# Nanobody mutants against a YCII-related domain-containing protein

The target is a YCII-related domain-containing protein from Alphaproteobacteria.

Target sequence: MSVETHYLAVFTSDKTGPKWRAWRAMSEAEQAETARRGVAAVAAWEEAHRDSIVFQGGPLGPTKRIGDDGAVTDMVNLLTVFMVVRADSHEAAARLFENHPHMSIFVCDGVEVMPVLG

Starting nanobody, numbered sequentially along the chain: EVQLLESGGGEVQPGGSLRLSCAASGFTFSRSLMSWYRQAPGKQREWVSTILYDEMITYAESVKGRFTISRDNAKNTLYLQMSSLRAEDTAVYYCATVDPKKAERLKPQGADYWGQGTLVTVKP

All structures and outcomes here are computed predictions, and none has been confirmed by experiment.

## CDR2 and neighbouring CDR1

What does M56F, in CDR2, do to the starting nanobody?

Prediction: Computed binding goes up, and this mutant becomes the current lead. Binder Met56 lies against a hydrophobic cluster formed by target Trp20, Trp23, Phe106 and Val107. Phe56 keeps the same partners, and its rigid ring probably fits their largely aromatic surface better.

Contacts shift elsewhere too. Binder Trp47 now meets target Ala32, while binder Thr58 and Tyr59 engage target Glu28. Binder Glu61 loses both a backbone hydrogen bond and a like-charge approach to that glutamate, and binder Glu55 stops packing against target Lys15.

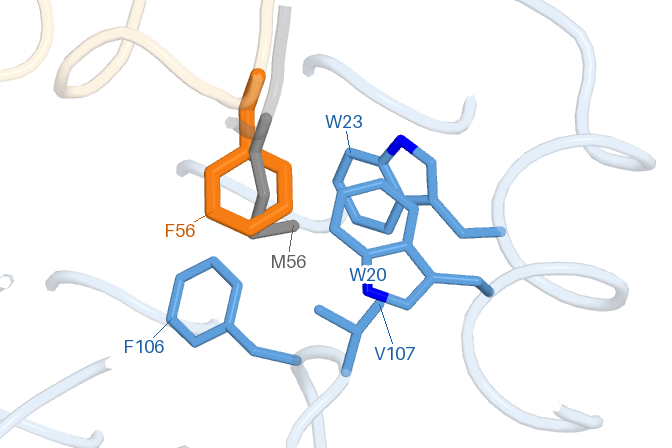
M56F among target Trp20, Trp23, Phe106 and Val107, with the old side chain gray, the new one orange and target residues blue. In every panel, a dashed line is a polar contact in that particular model; the text counts only contacts that most of the models share.

With Phe56 carried forward, how does T50A fare?

Prediction: The mutant ranks lower than the current lead. Binder Thr50, in CDR2, rests against target Ala32, whereas the shorter alanine makes no lasting contact. Binder Leu33 also loses target Val39, although binder Pro108 gains target Glu33. Threonine seems to fill a small space that alanine leaves open.

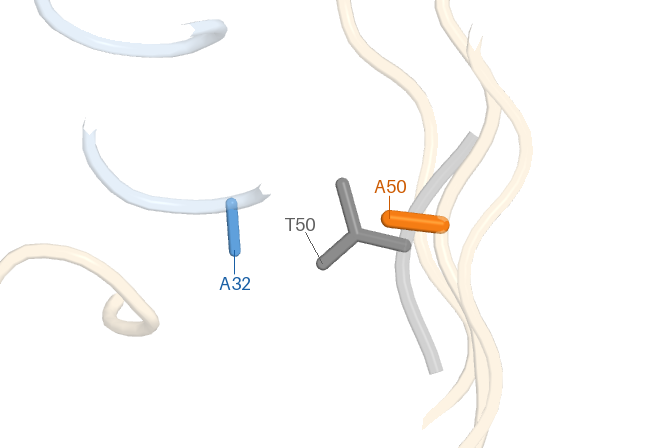
T50A beside target Ala32.

What happens with L52H, also in CDR2?

Prediction: Predicted affinity falls sharply. Binder Leu52 nestles against target Val39 and Phe106, both nonpolar. The mutant cannot be placed reliably on the target, so the histidine's contacts are unknown. A flat, polar ring plausibly matches this spot poorly in both shape and chemistry.

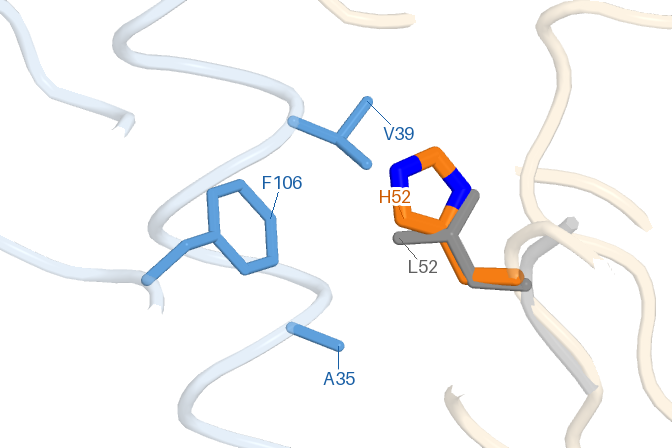
L52H with target Ala35, Val39 and Phe106.

How does the CDR1 mutation R31N compare?

Prediction: This mutant is expected to be a weaker binder. Binder Arg31 forms a salt bridge with target Glu46 and lies along target Gln56. Asparagine, shorter and neutral, loses the salt bridge and only grazes Gln56, suggesting that reach and positive charge are useful here.

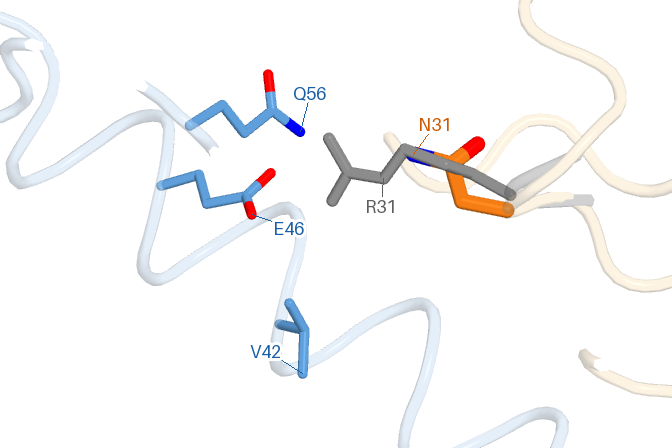
R31N near target Val42, Glu46 and Gln56.

Back in CDR2, what is the effect of E55L?

Prediction: Computed binding goes down. Binder Glu55 pairs its negative charge with target Lys15. Leucine gives up that salt bridge and leans on target Trp20 instead. The hydrophobic contact apparently does not repay the loss of the charge pair.

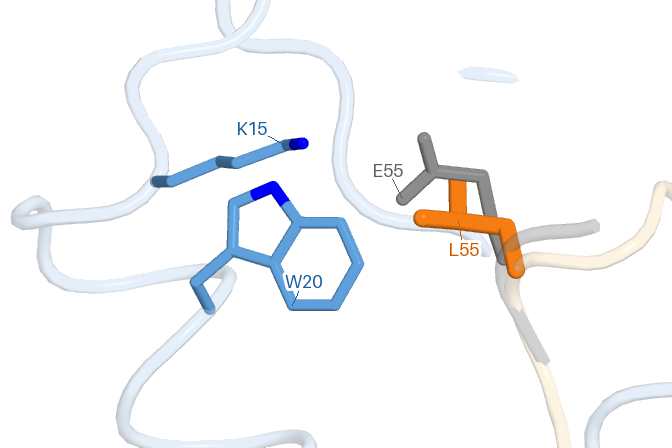
E55L with target Lys15 and Trp20.

Where does L52F rank?

Prediction: It ranks far lower than the current lead. Phenylalanine touches target Val39 and Phe106 just as binder Leu52 does, but binder Trp47 loses its contact with target Ala32. The contacts alone hardly explain so large a drop. One possibility is that the bulkier ring nudges the binder out of position, so that shape matters even among hydrophobic residues.

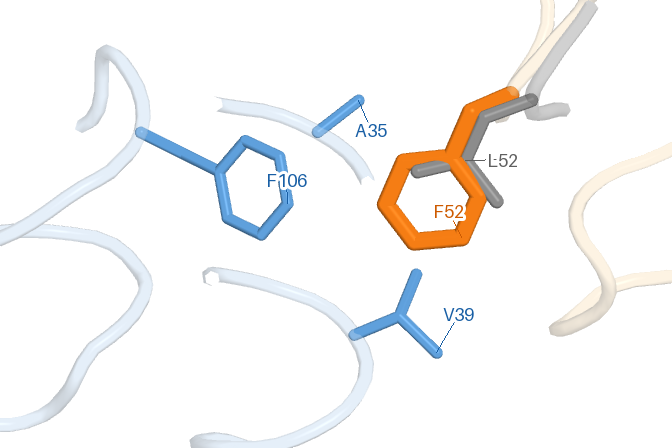
L52F alongside target Ala35, Val39 and Phe106.

What follows from F56R?

Prediction: The mutation is strongly disfavored by the calculation. Binder Phe56 sits among target Trp20, Trp23, Phe106 and Val107, and with arginine no dependable binding arrangement emerges. This cluster accepts methionine and phenylalanine, so the likely problem is the cost of burying a charge among nonpolar side chains.

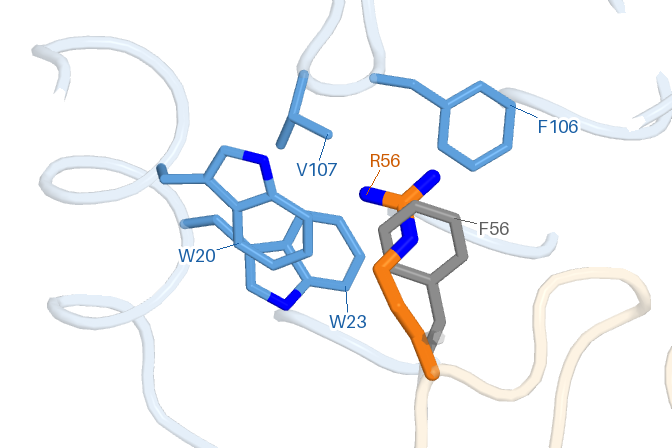
F56R laid onto the earlier design's pose, with target Trp20, Trp23, Phe106 and Val107.

## The far end of CDR2

How does the interface respond to T58E?

Prediction: Predicted affinity falls steeply. Binder Thr58 contacts target Glu28 and Gln31. The mutant's placement is too uncertain to read contacts from, but glutamate would bring a longer, negatively charged side chain close to target Glu28. Repulsion is a reasonable inference, perhaps with crowding.

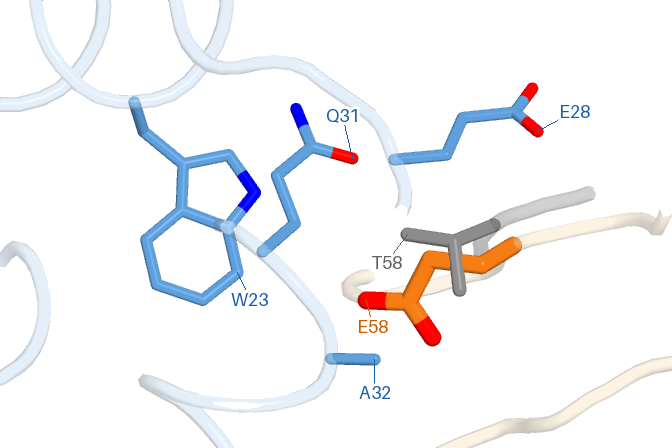
T58E with target Trp23, Glu28, Gln31 and Ala32.

And Y59K, one position along?

Prediction: A weaker binder is expected. Binder Tyr59 makes a backbone hydrogen bond to target Glu28, and lysine preserves it, so the contacts do not account for the decline. Placing a positive charge near an acidic residue does not guarantee a salt bridge, and none appears here.

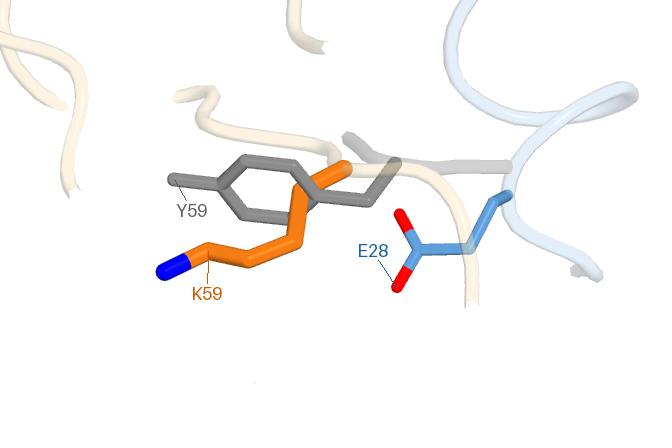
Y59K next to target Glu28.

What does T58S change?

Prediction: Predicted affinity rises, making M56F+T58S the current lead. Binder Thr58 packs against target Glu28 and Gln31, while serine keeps the Glu28 contact and forms a hydrogen bond with Gln31. Without threonine's methyl group, the hydroxyl may be freer to turn toward its partner.

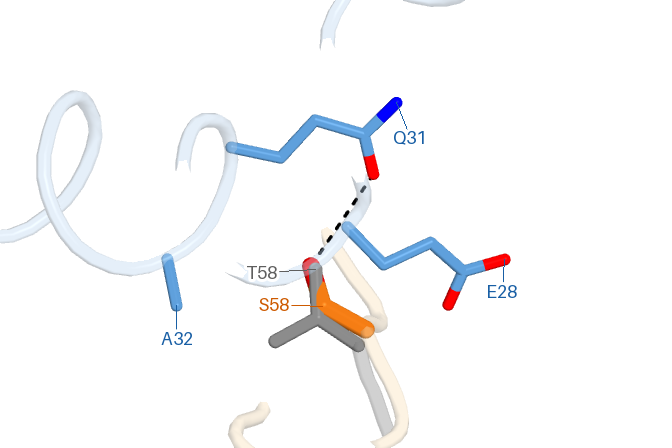
T58S with target Glu28, Gln31 and Ala32.

## The CDR3 loop

On the M56F+T58S background, what does Q109G do?

Prediction: Computed binding is essentially unchanged, and the mutation is not kept. Binder Gln109 has no persistent contact with the target, whereas glycine makes a backbone hydrogen bond to target Glu33. The added flexibility of glycine may offset whatever that bond contributes.

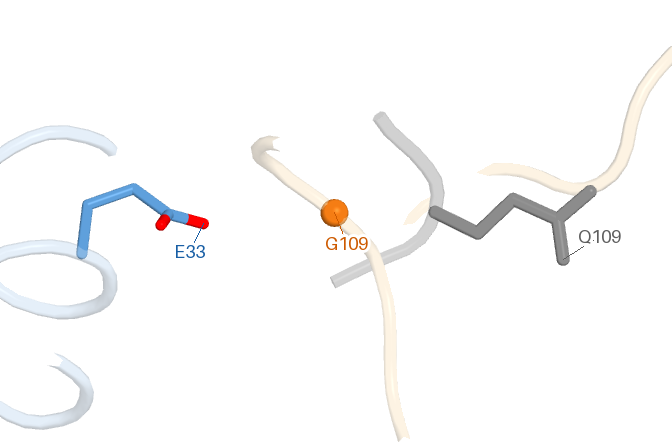
Q109G near target Glu33.

How does the adjacent mutation G110Q fare?

Prediction: It is disfavored by the calculation. Binder Gly110 makes a backbone hydrogen bond to target Arg36, and so does glutamine, leaving no explanation in the contacts. Glycine can adopt backbone angles that are difficult for other residues, and the loop may rely on that here.

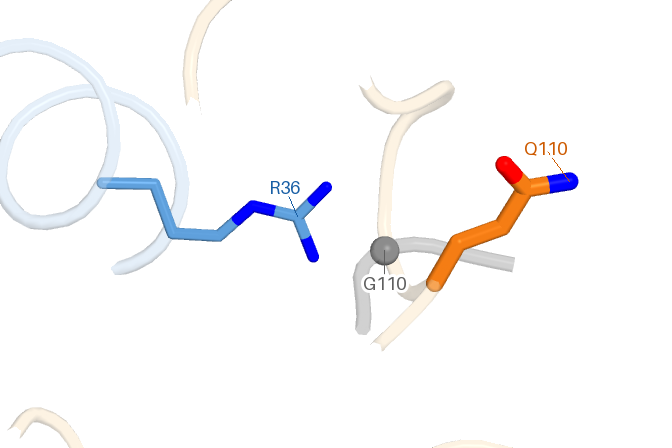
G110Q beside target Arg36.

What is the result of L106S?

Prediction: The mutant ranks about level with the current lead, which stays in place. Binder Leu106 only brushes target Arg36, and serine has no regular partner. Elsewhere, binder Pro100 picks up a contact with target Ala43. The leucine appears to contribute little to the interface.

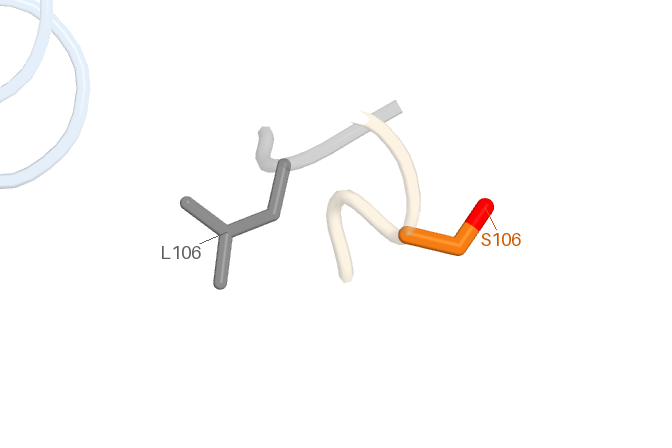
L106S, with the old binder laid onto the new pose and no target residue near enough to draw.

What about K102Y?

Prediction: Computed binding goes down. Neither binder Lys102 nor the tyrosine replacing it touches the target consistently, so direct contacts offer no reason. An indirect effect on loop shape or overall charge is possible.

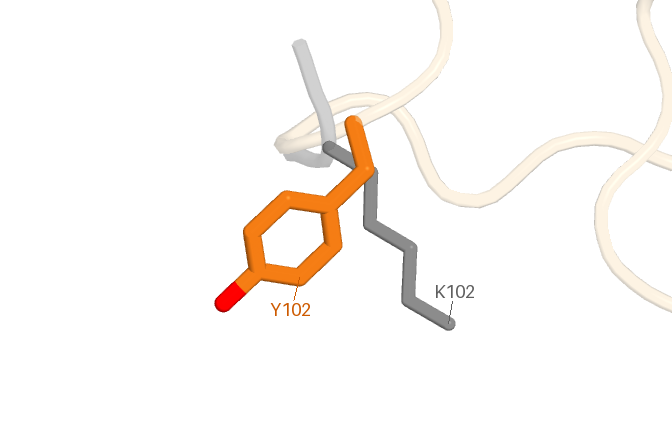
K102Y, with no target residue close enough to be shown.

## The CDR2 contact surface

How does S58D compare with the current lead?

Prediction: The mutant is expected to be a much weaker binder. Binder Ser58 touches target Glu28 and hydrogen-bonds to target Gln31, while aspartate yields no trustworthy model of the complex. Both acidic residues fare badly at this position despite their different lengths, which points to repulsion from target Glu28.

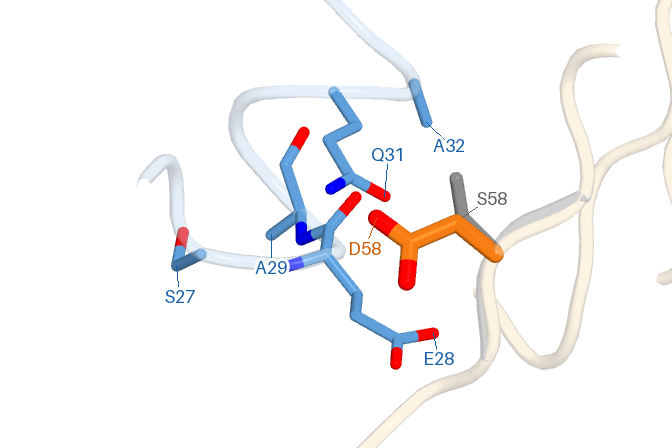
S58D laid onto the earlier design's pose, with target Ser27, Glu28, Ala29, Gln31 and Ala32.

What does the calculation make of Y59F?

Prediction: Predicted affinity holds roughly steady, and the current lead keeps its tyrosine. Binder residue 59 makes the backbone hydrogen bond to target Glu28 with either side chain. Taken with Y59K, this suggests that the hydroxyl is dispensable while the aromatic ring is useful, perhaps in supporting the nanobody's own structure.

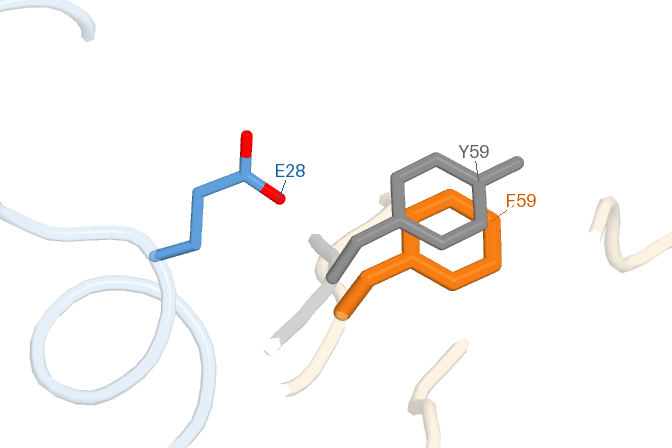
Y59F beside target Glu28.

What effect does L52D have?

Prediction: Computed binding goes down by a wide margin. Binder Leu52 lies against target Val39 and Phe106, and the aspartate mutant finds no convincing position on the target. A short, charged side chain would probably lose that packing and be costly to remove from water.

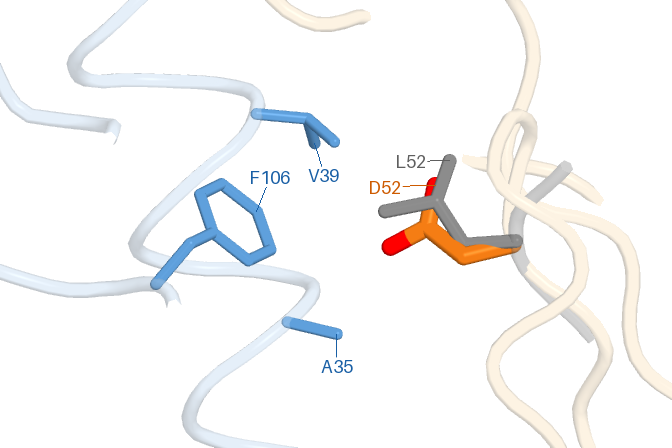
L52D laid onto the earlier design's pose, with target Ala35, Val39 and Phe106.

## The interface as a whole

The best design overall is M56F+T58S. It ranks far higher than the starting nanobody, and its interface is predicted with moderate confidence.

Final sequence: EVQLLESGGGEVQPGGSLRLSCAASGFTFSRSLMSWYRQAPGKQREWVSTILYDEFISYAESVKGRFTISRDNAKNTLYLQMSSLRAEDTAVYYCATVDPKKAERLKPQGADYWGQGTLVTVKP

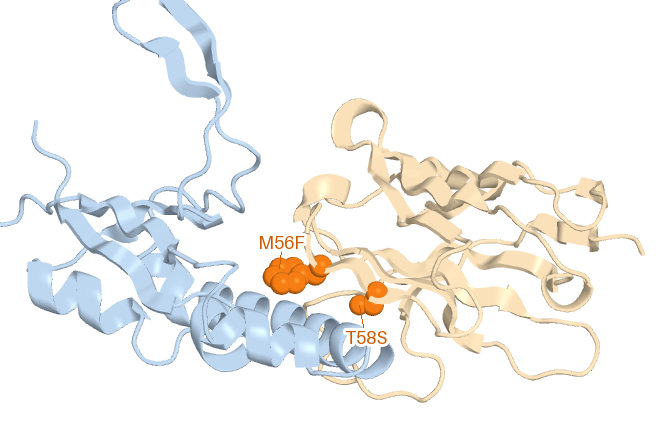
The whole final complex, with the target pale blue, the binder pale orange and the side chains changed by M56F+T58S as orange spheres.

What does this target want from a binder?

The predictions favor a closely fitted hydrophobic core built on CDR2. At binder position 56, phenylalanine does best of the residues tried against target Trp20, Trp23, Phe106 and Val107. At position 52, facing target Val39 and Phe106, leucine ranks far above histidine, phenylalanine and aspartate, suggesting a need for a medium-sized aliphatic side chain.

Around that core, they favor small hydroxyl-bearing residues and complementary charges. Binder Ser58 hydrogen-bonds to target Gln31, and binder Thr50 meets target Ala32. Binder Arg31 and Glu55 form salt bridges with target Glu46 and Lys15, respectively. An aromatic residue at binder position 59 and glycine at 110 are also preferred, though the contacts do not show why. Positions 106 and 109 each tolerate the one mutation tried.

The predictions argue most strongly against charge in the hydrophobic core, a ring at binder position 52, and an acidic residue at position 58 beside target Glu28. They also disfavor giving up either of those salt bridges, trimming binder Thr50 to alanine, or replacing binder Lys102 with tyrosine.